# Side-chain changes in a minibinder against a PadR-family regulator

The target was a bacterial transcription regulator PadR N-terminal domain-containing protein.

Target sequence: MKVENTQVQMRKGILEFCILEIIARGEVYASDMLEELTAARMIVVEGTLYPLLTRLKNAGLLDYTWKESTSGPPRKYYTLTPDGQEFLHQLRLTWEEVQDSIRIIRQKPHAPAAATPAPLTVAPPDAPSPPDALL

Starting binder sequence: GKTYLIFLKDNGEVLATEADEDVDDIEDLKPLPNVSAKRLSENRFEITINGQTYEIDANPEEPDAVYKLEGASDAEVVALKDGVLFNIELD

Backbone model:
Amino acid sequence: MKVENTQVQMRKGILEFCILEIIARGEVYASDMLEELTAARMIVVEGTLYPLLTRLKNAGLLDYTWKESTSGPPRKYYTLTPDGQEFLHQLRLTWEEVQDSIRIIRQKPHAPAAATPAPLTVAPPDAPSPPDALL
Amino acid sequence: GKTYLIFLKDNGEVLATEADEDVDDIEDLKPLPNVSAKRLSENRFEITINGQTYEIDANPEEPDAVYKLEGASDAEVVALKDGVLFNIELD
């Protein structure tokens, strides 16, 4: 199994969450989303972004408006719908739960509490008690 | 109305979907018999959907731009690495 395959699956699972977080801040162009995702080290191309935006719009989670431009065609801005805001709220809660779950798991060592002290030289005991160790 | 995602590759291949389908990447697009597209010039395109032909004057490099289709709704036209992606909302 190549680690790259697992990395792709992990990133794909949070990309929609990141997109919704960006749009939640207000009127957002697709080009701004690409810039922010790239700066946040989410490697996203337009071939991924535009299909996702279309699907989220058809699911009723986001909408768009047009704004006229004095120097070119109208430009499209995205916003969240009320359903999109609630969906994002639930994703935020789930993300906090996942982070907490990972934190709990990482704090339980696989080996016994290996508060084994550094190897001792043979010395008169004042010891320690070392393995008091807690821990 | 219905929304179509249409990818016109540089090699002339056309892949598409109706946006009612569960699509989350351009890799999910497939040939559709009712959809065709070709590039007429640098900034001119011809799209045919269900027998209706739309000519689109669009600069694919113009960010976030929306274009009006004659007798239809709006289109987005976006340059990608190896082609042009259209997002066309009919009606």
């Amino acid at each position: 199994m190549k680690v790259e395959n697992t990395q792709v699956q992990m990133r794909k699972g949070i990309l929609e969450f990141c997109i919704l977080e960006i749009i939640a801040r207000g009127e957002v162009y697709a080009s701004d989303m690409l810039e922010e995702l790239t700066a946040a080290r989410m490697i996203v191309v337009e071939g991924t972004l535009y299909p996702l935006l279309t699907r989220l719009k058809n699911a009723g989670l986001l909408d768009y408006t047009w704004k006229e431009s004095t120097s070119g065609p109208p430009r499209k801005y995205y916003t969240l719908t009320p359903d999109g805001q609630e969906f994002l709220h639930q994703l935020r809660l789930t993300w906090e739960e996942v982070q907490d779950s990972i934190r709990i798991i990482r704090q339980k060592p696989h080996a016994p509490a290996a508060a084994t002290p550094a190897p001792l030289t043979v010395a008169p005991p004042d010891a320690p008690s070392p393995p008091d160790a807690l821990l | 109305g219905k929304t179509y995602l249409i990818f016109l590759k540089d090699n002339g291949e056309v892949l598409a979907t109706e946006a009612d389908e569960d699509v989350d990447d351009i890799e999910d697009l497939k040939p559709l018999p009712n959809v065709s597209a070709k590039r007429l010039s640098e900034n001119r395109f011809e799209i045919t959907i269900n027998g209706q032909t739309y000519e689109i004057d669009a600069n694919p490099e113009e960010p976030d731009a929306v274009y009006k289709l004659e007798g239809a709704s709006d289109a987005e036209v976006v340059a990608l690495k190896d082609g042009v992606l259209f997002n066309i909302e009919l009606d």

All structures and binding effects described here were predicted by computation, and none was measured.

## Round 1: isoleucine 26 to threonine and alanine 79 to asparagine

Binder Ile26, in a loop, lay against target Gly47 and shared a backbone hydrogen bond with it, while Ala79 on strand 6 had no stable contact. The predicted consequence for complex formation was a loss, so the starting design remained the parent sequence.

Thr26 kept both interactions and Asn79 found no partner. Elsewhere, binder Leu80 reached target Gly47, and binder Glu62 left target Pro73. These shifts did not explain the loss.

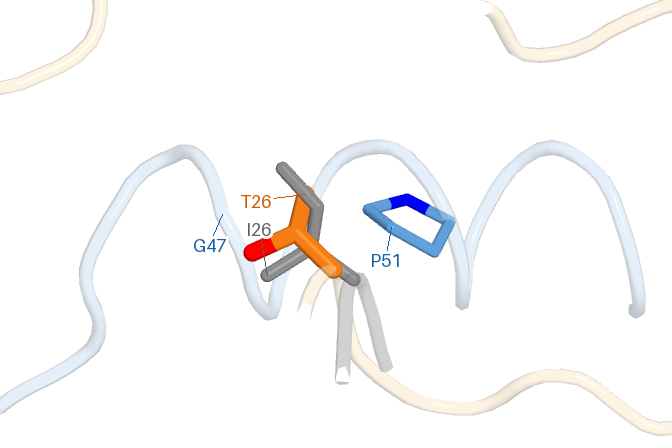
Isoleucine 26 to threonine, with the old side chain gray, the new one orange, and target Gly47 and Pro51 blue. Throughout, dashed lines are the polar contacts of just the one model drawn; a bond that most other predictions lack is treated as absent in the text.

## Round 2: aspartate 64 to glutamine and alanine 79 to asparagine

The binder's loop residue Asp64 touched target Tyr29, hydrogen-bonded to Ala30, Ser31 and the Lys76 backbone, and formed a salt bridge with Arg75. Binder Ala79 had no lasting partner. Against the target, these changes made for a far worse predicted binder.

The variant could not be placed reliably. Glutamine is longer and uncharged, so it probably disrupted a network fitted to a short carboxylate, although Asn79 may have contributed.

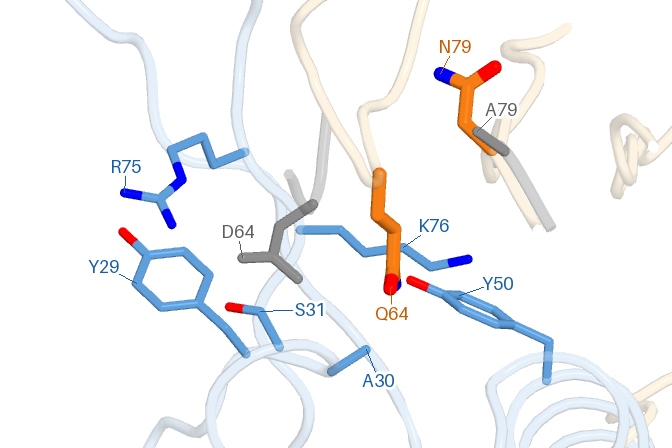
Aspartate 64 to glutamine and alanine 79 to asparagine, overlaid on the earlier pose near target Tyr29, Ser31 and Arg75.

## Round 3: valine 78 to aspartate

Val78, on binder strand 6, rested against target Glu46 and Tyr50. In the prediction, aspartate here seemed to hurt binding badly.

No dependable arrangement of the complex emerged. The change likely removed a nonpolar partner for the target's tyrosine ring while putting negative charge beside its glutamate.

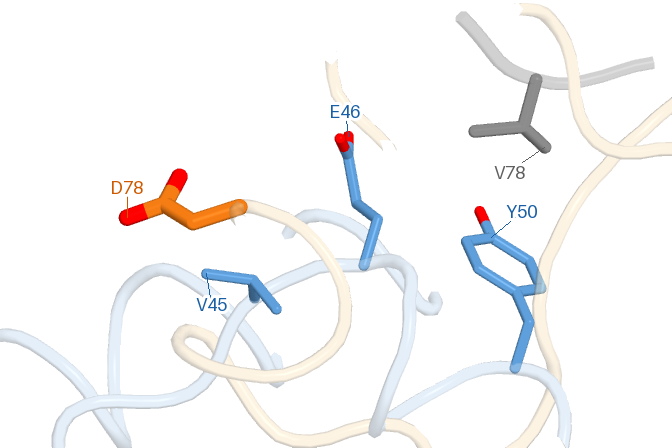
Valine 78 to aspartate, overlaid on the earlier pose near target Val45, Glu46 and Tyr50.

## Round 4: tyrosine 67 to phenylalanine

Tyr67, in a binder loop, leaned on target Pro73. The binder with phenylalanine was predicted to be a much weaker hit than the parent sequence.

Phe67 still met the proline, but binder Asp74 shifted from target Trp66 to Tyr64, and binder Glu76 lost its packing against target Lys76. The missing hydroxyl may have supported the binder's own shape, though the local contacts offered no explanation.

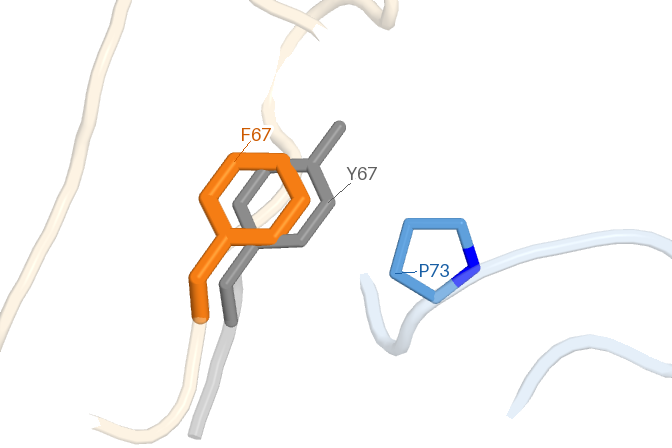
Tyrosine 67 to phenylalanine beside target Pro73.

## Round 5: leucine 80 to glutamate

Leu80, on binder strand 6, sat against target Glu46. For complex formation, the computed consequence of glutamate was a large loss.

Glu80 placed its negative charge close to that of target Glu46, making repulsion the likely cause. A charged target residue can still offer nonpolar surface along its side chain, which leucine had presumably used.

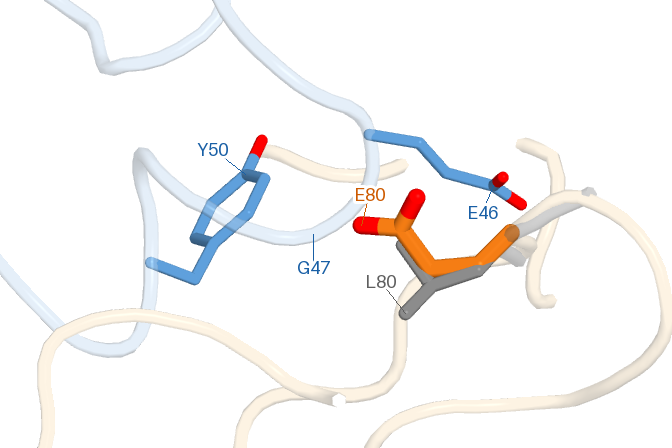
Leucine 80 to glutamate near target Glu46, Gly47 and Tyr50.

## Round 6: leucine 80 to histidine

The same binder leucine, next to target Glu46, became histidine. This made for a worse binder in the model.

His80 only grazed target Gly47, and binder Glu62 parted from target Pro73. The flat, polar ring probably avoided glutamate's repulsion but could not replace the aliphatic packing.

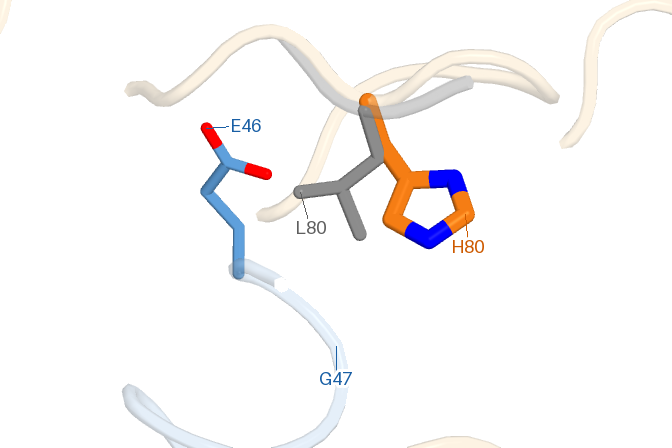
Leucine 80 to histidine near target Glu46 and Gly47.

## Round 7: aspartate 74 to tyrosine

Asp74, on binder strand 6, lay against target Trp66. Tyrosine seemed to help predicted binding, and this variant became the parent sequence.

Tyr74 packed against the same tryptophan, while binder Val66 lost contact with it in this model. An aromatic ring likely suited the broad indole surface better than a small carboxylate, which is costly to shield from water.

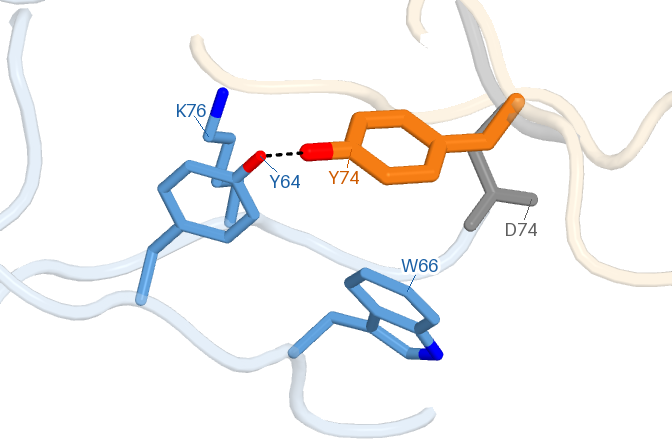
Aspartate 74 to tyrosine among target Tyr64, Trp66 and Lys76.

## Round 8: aspartate 25 to valine

The binder's loop residue Asp25 touched target Thr48 and hydrogen-bonded to it. With valine, the binder was a far weaker predicted hit than the parent sequence.

Its position on the target became uncertain. Valine's side chain cannot accept a hydrogen bond, and its branching may also have distorted the loop.

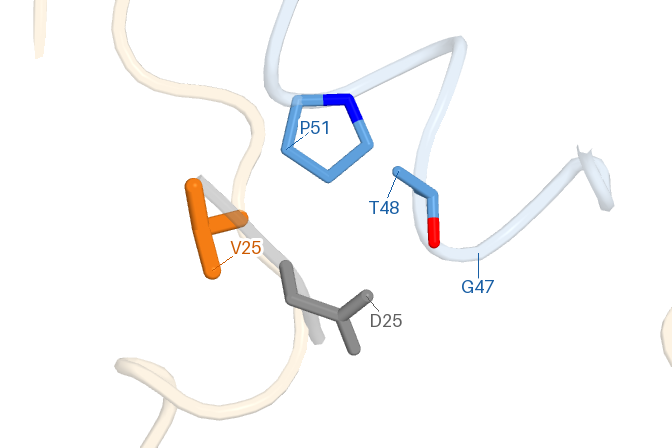
Aspartate 25 to valine, overlaid on the earlier pose near target Gly47, Thr48 and Pro51.

## Round 9: leucine 80 to valine and asparagine 87 to aspartate

Binder Leu80 contacted target Glu46, while Asn87, on binder strand 7, hydrogen-bonded to target Thr54. The predicted effect on complex formation was a gain, and both changes entered the parent sequence.

Val80 and Asp87 preserved those contacts. Binder Thr3 gained a hydrogen bond to target Lys57, and binder Leu85 moved from target Tyr50 to Pro51. Valine stayed aliphatic, and aspartate may have suited the target's nearby lysines, but neither change was tried alone.

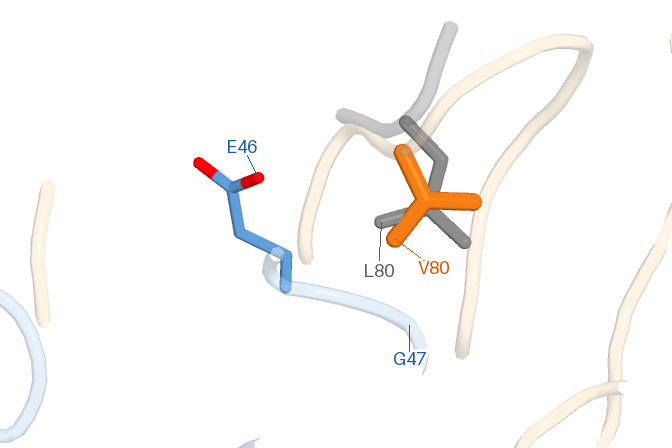
Leucine 80 to valine near target Glu46 and Gly47.

## Round 10: valine 23 to isoleucine

Val23, in a binder loop, only brushed target Pro51 and Arg55. Isoleucine made for an essentially unchanged binder in the prediction and was not kept.

Ile23 formed a backbone hydrogen bond to target Arg55. Such a bond needs no particular side chain, so the extra carbon probably added little.

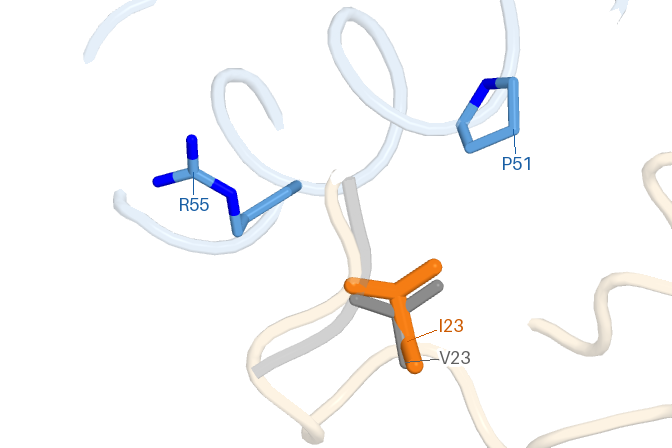
Valine 23 to isoleucine near target Pro51 and Arg55.

## Round 11: glutamate 76 to glutamine

Glu76, on binder strand 6, lay against target Tyr50 and formed a salt bridge with target Lys76. The change seemed neutral for computed binding, and glutamate stayed.

Gln76 hydrogen-bonded to the lysine, which gained a salt bridge with binder Asp87. Some packing against target Pro73 and Ser31 was lost. The lysine's new partners plausibly made up for the missing charge.

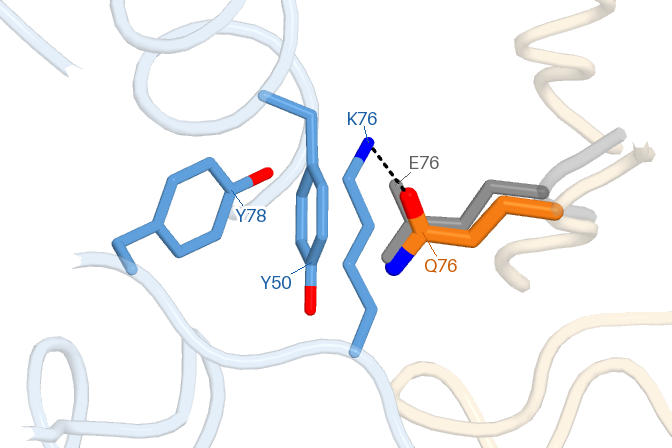
Glutamate 76 to glutamine among target Tyr50, Lys76 and Tyr78.

## Round 12: leucine 5 to phenylalanine and tyrosine 74 to lysine

Leu5, on binder strand 1, touched target Pro51 and Thr54. Binder Tyr74 by now packed against target Tyr64 and Trp66 and hydrogen-bonded to Tyr64 and Lys76. The binder with both changes was modelled as a weaker hit than the parent sequence.

Phe5 met target Tyr50 and Pro51, Lys74 retained only target Trp66, and several contacts shifted elsewhere. Losing the tyrosine's ring and hydroxyl was a plausible cause, but could not be separated from the added bulk at position 5.

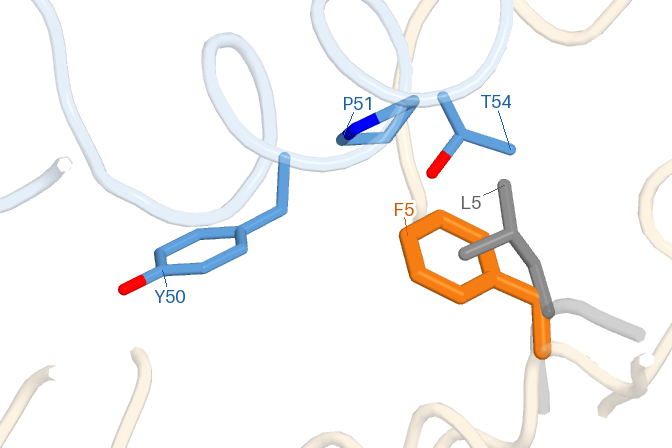
Leucine 5 to phenylalanine near target Tyr50, Pro51 and Thr54.

## Round 13: glutamate 21 to aspartate

The binder's loop residue Glu21 scarcely reached target Arg55. Shortening it made no appreciable difference to predicted complex formation, and the parent sequence stood.

Asp21 remained just as marginal, probably too peripheral to matter. The hydrogen bond from binder Thr3 to target Lys57 disappeared without evident cost.

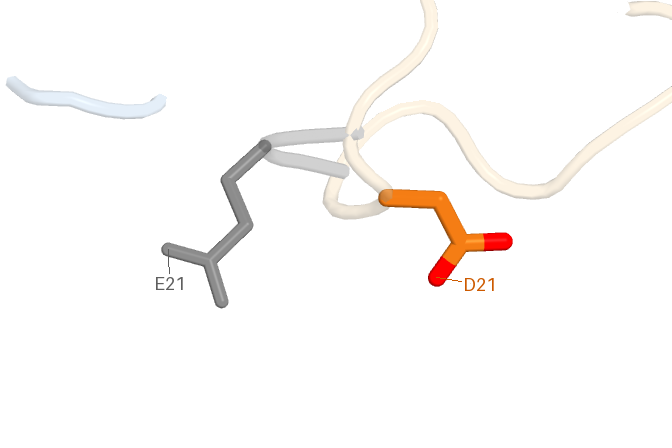
Glutamate 21 to aspartate, with the old binder overlaid on the new pose and no target residue close enough to draw.

## Round 14: aspartate 24 to threonine

Asp24, in the same binder loop, formed a salt bridge with target Lys12. Against the target, threonine made for a comparable predicted binder and was not carried forward.

Thr24 rested against target Arg55 instead. Either the salt bridge was worth little, as is common for exposed ion pairs, or the new packing offset its loss.

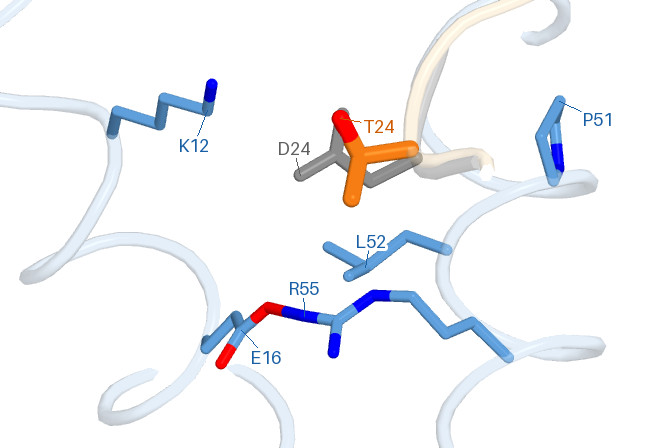
Aspartate 24 to threonine near target Lys12, Leu52 and Arg55.

## Round 15: aspartate 24 to isoleucine and tyrosine 74 to glutamate

Binder Asp24 paired with target Lys12, and binder Tyr74 engaged target Tyr64, Trp66 and Lys76. Together, the changes seemed to hurt modelled binding.

Ile24 settled against target Lys12, Leu52 and Arg55. Glu74 still reached both target rings but made no hydrogen bond to target Lys76. Since position 24 had tolerated losing its charge, removal of the tyrosine was the likelier cause, though this was not isolated.

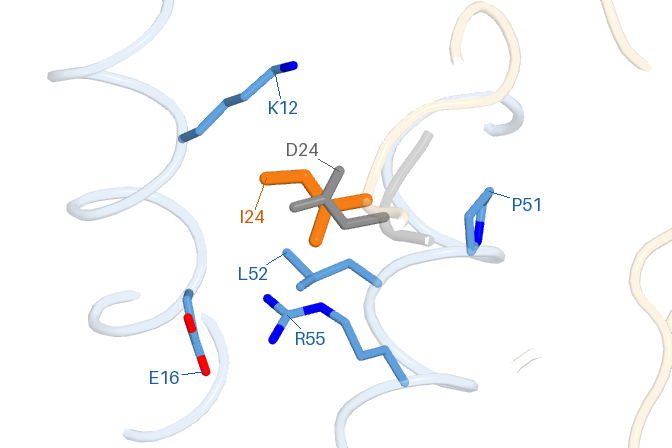
Aspartate 24 to isoleucine near target Lys12, Leu52 and Arg55.

## Round 16: valine 78 to leucine and alanine 79 to valine

Binder Val78 contacted target Glu46 and Tyr50, and its neighbour Ala79 just skimmed that glutamate. With both enlarged, the binder was predicted to be a much weaker hit than the parent sequence.

Leu78 kept only target Tyr50, and Val79 made no stable contact. The extra bulk may have disturbed the fit of strand 6, through either change or both.

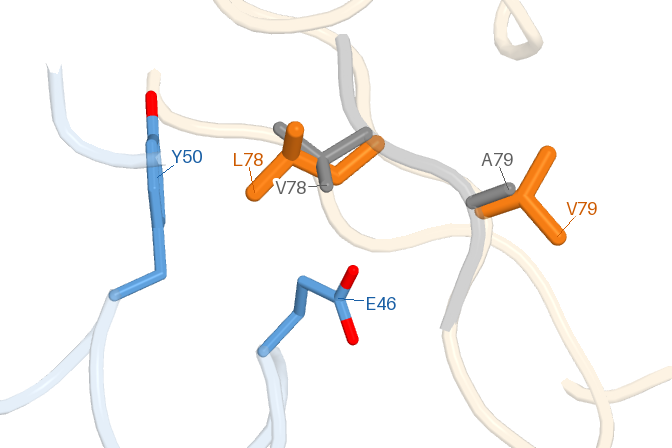
Valine 78 to leucine and alanine 79 to valine near target Glu46 and Tyr50.

## Round 17: tyrosine 74 to leucine and glutamate 76 to tryptophan

Both binder residues made polar contacts with target Lys76, the tyrosine also meeting target Tyr64 and Trp66 and the glutamate target Tyr50. The computed consequence for complex formation was a large loss.

The model gave no trustworthy placement. Removing the hydroxyl and carboxylate together may have deprived the lysine of partners, and tryptophan may have been too large for the site.

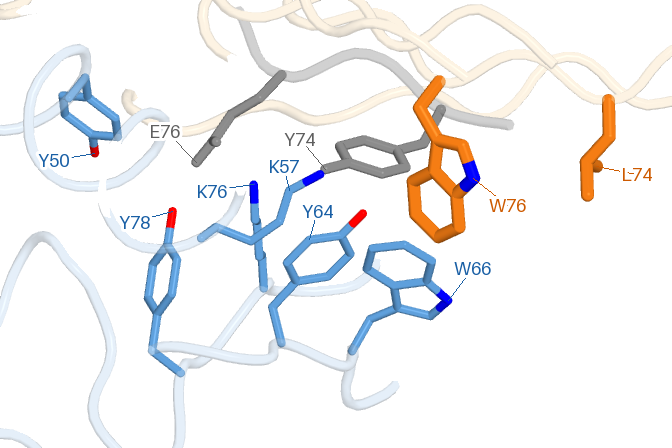
Tyrosine 74 to leucine and glutamate 76 to tryptophan, overlaid on the earlier pose near target Tyr50, Tyr64, Trp66 and Lys76.

## Round 18: aspartate 22 to glutamate and glutamate 76 to alanine

The binder's loop residue Asp22 lightly touched target Arg55, while binder Glu76 engaged target Tyr50 and Lys76. The pair of changes made for a worse predicted binder.

Glu22 gained packing and a salt bridge with target Arg55, whereas Ala76 no longer reached the target. Binder Asp87 again paired with target Lys76. Comparison with glutamine suggested that position 76 needed reach and polarity, although an effect of Glu22 could not be excluded.

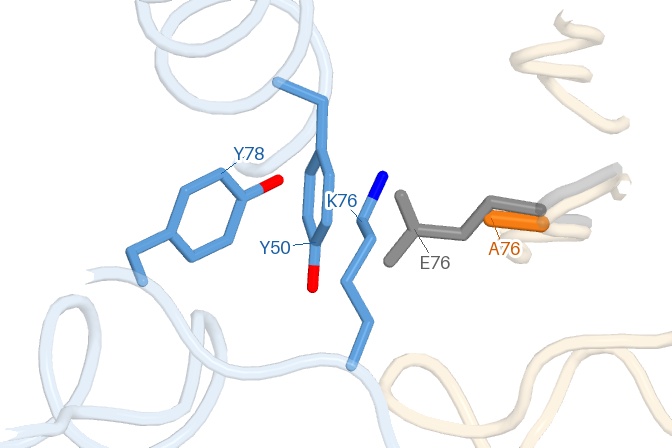
Glutamate 76 to alanine among target Tyr50, Lys76 and Tyr78.

## The resulting design

The best design came from round 9 and carried aspartate 74 to tyrosine, leucine 80 to valine and asparagine 87 to aspartate. It was predicted to bind far better than the start, with a confidently modelled interface.

Final binder sequence: GKTYLIFLKDNGEVLATEADEDVDDIEDLKPLPNVSAKRLSENRFEITINGQTYEIDANPEEPDAVYKLEGASYAEVVAVKDGVLFDIELD

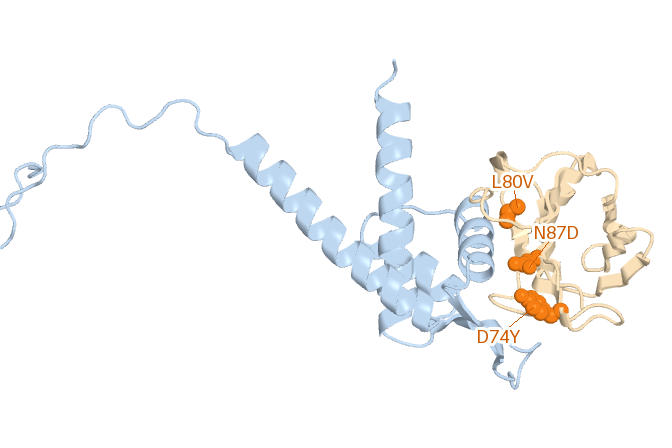
The whole final complex, with the target pale blue, the binder pale orange and the side chains that differ from the start as orange spheres.

## What this target wanted from a binder

Along binder strand 6, the predictions favored tyrosine at 74 against target Tyr64 and Trp66, glutamate or glutamine at 76 for target Lys76, and compact aliphatic side chains at 78 and 80 over the target's Glu46 and Tyr50 patch. Valine at 80 was favored together with aspartate at 87, which hydrogen-bonded to target Thr54.

In the binder's loops, they favored keeping Asp25 for target Thr48, Tyr67 for target Pro73 and, on evidence from a paired change, Asp64 for the network around target Ser31 and Arg75. Binder positions 21, 23 and 24 tolerated modest changes without benefit.

The predictions argued against acidic side chains at 78 or 80 beside target Glu46, histidine at 80, valine at 25 and removal of the hydroxyl at 67. They also disfavored every pair of changes that altered the binder's Ala79 or replaced its Tyr74.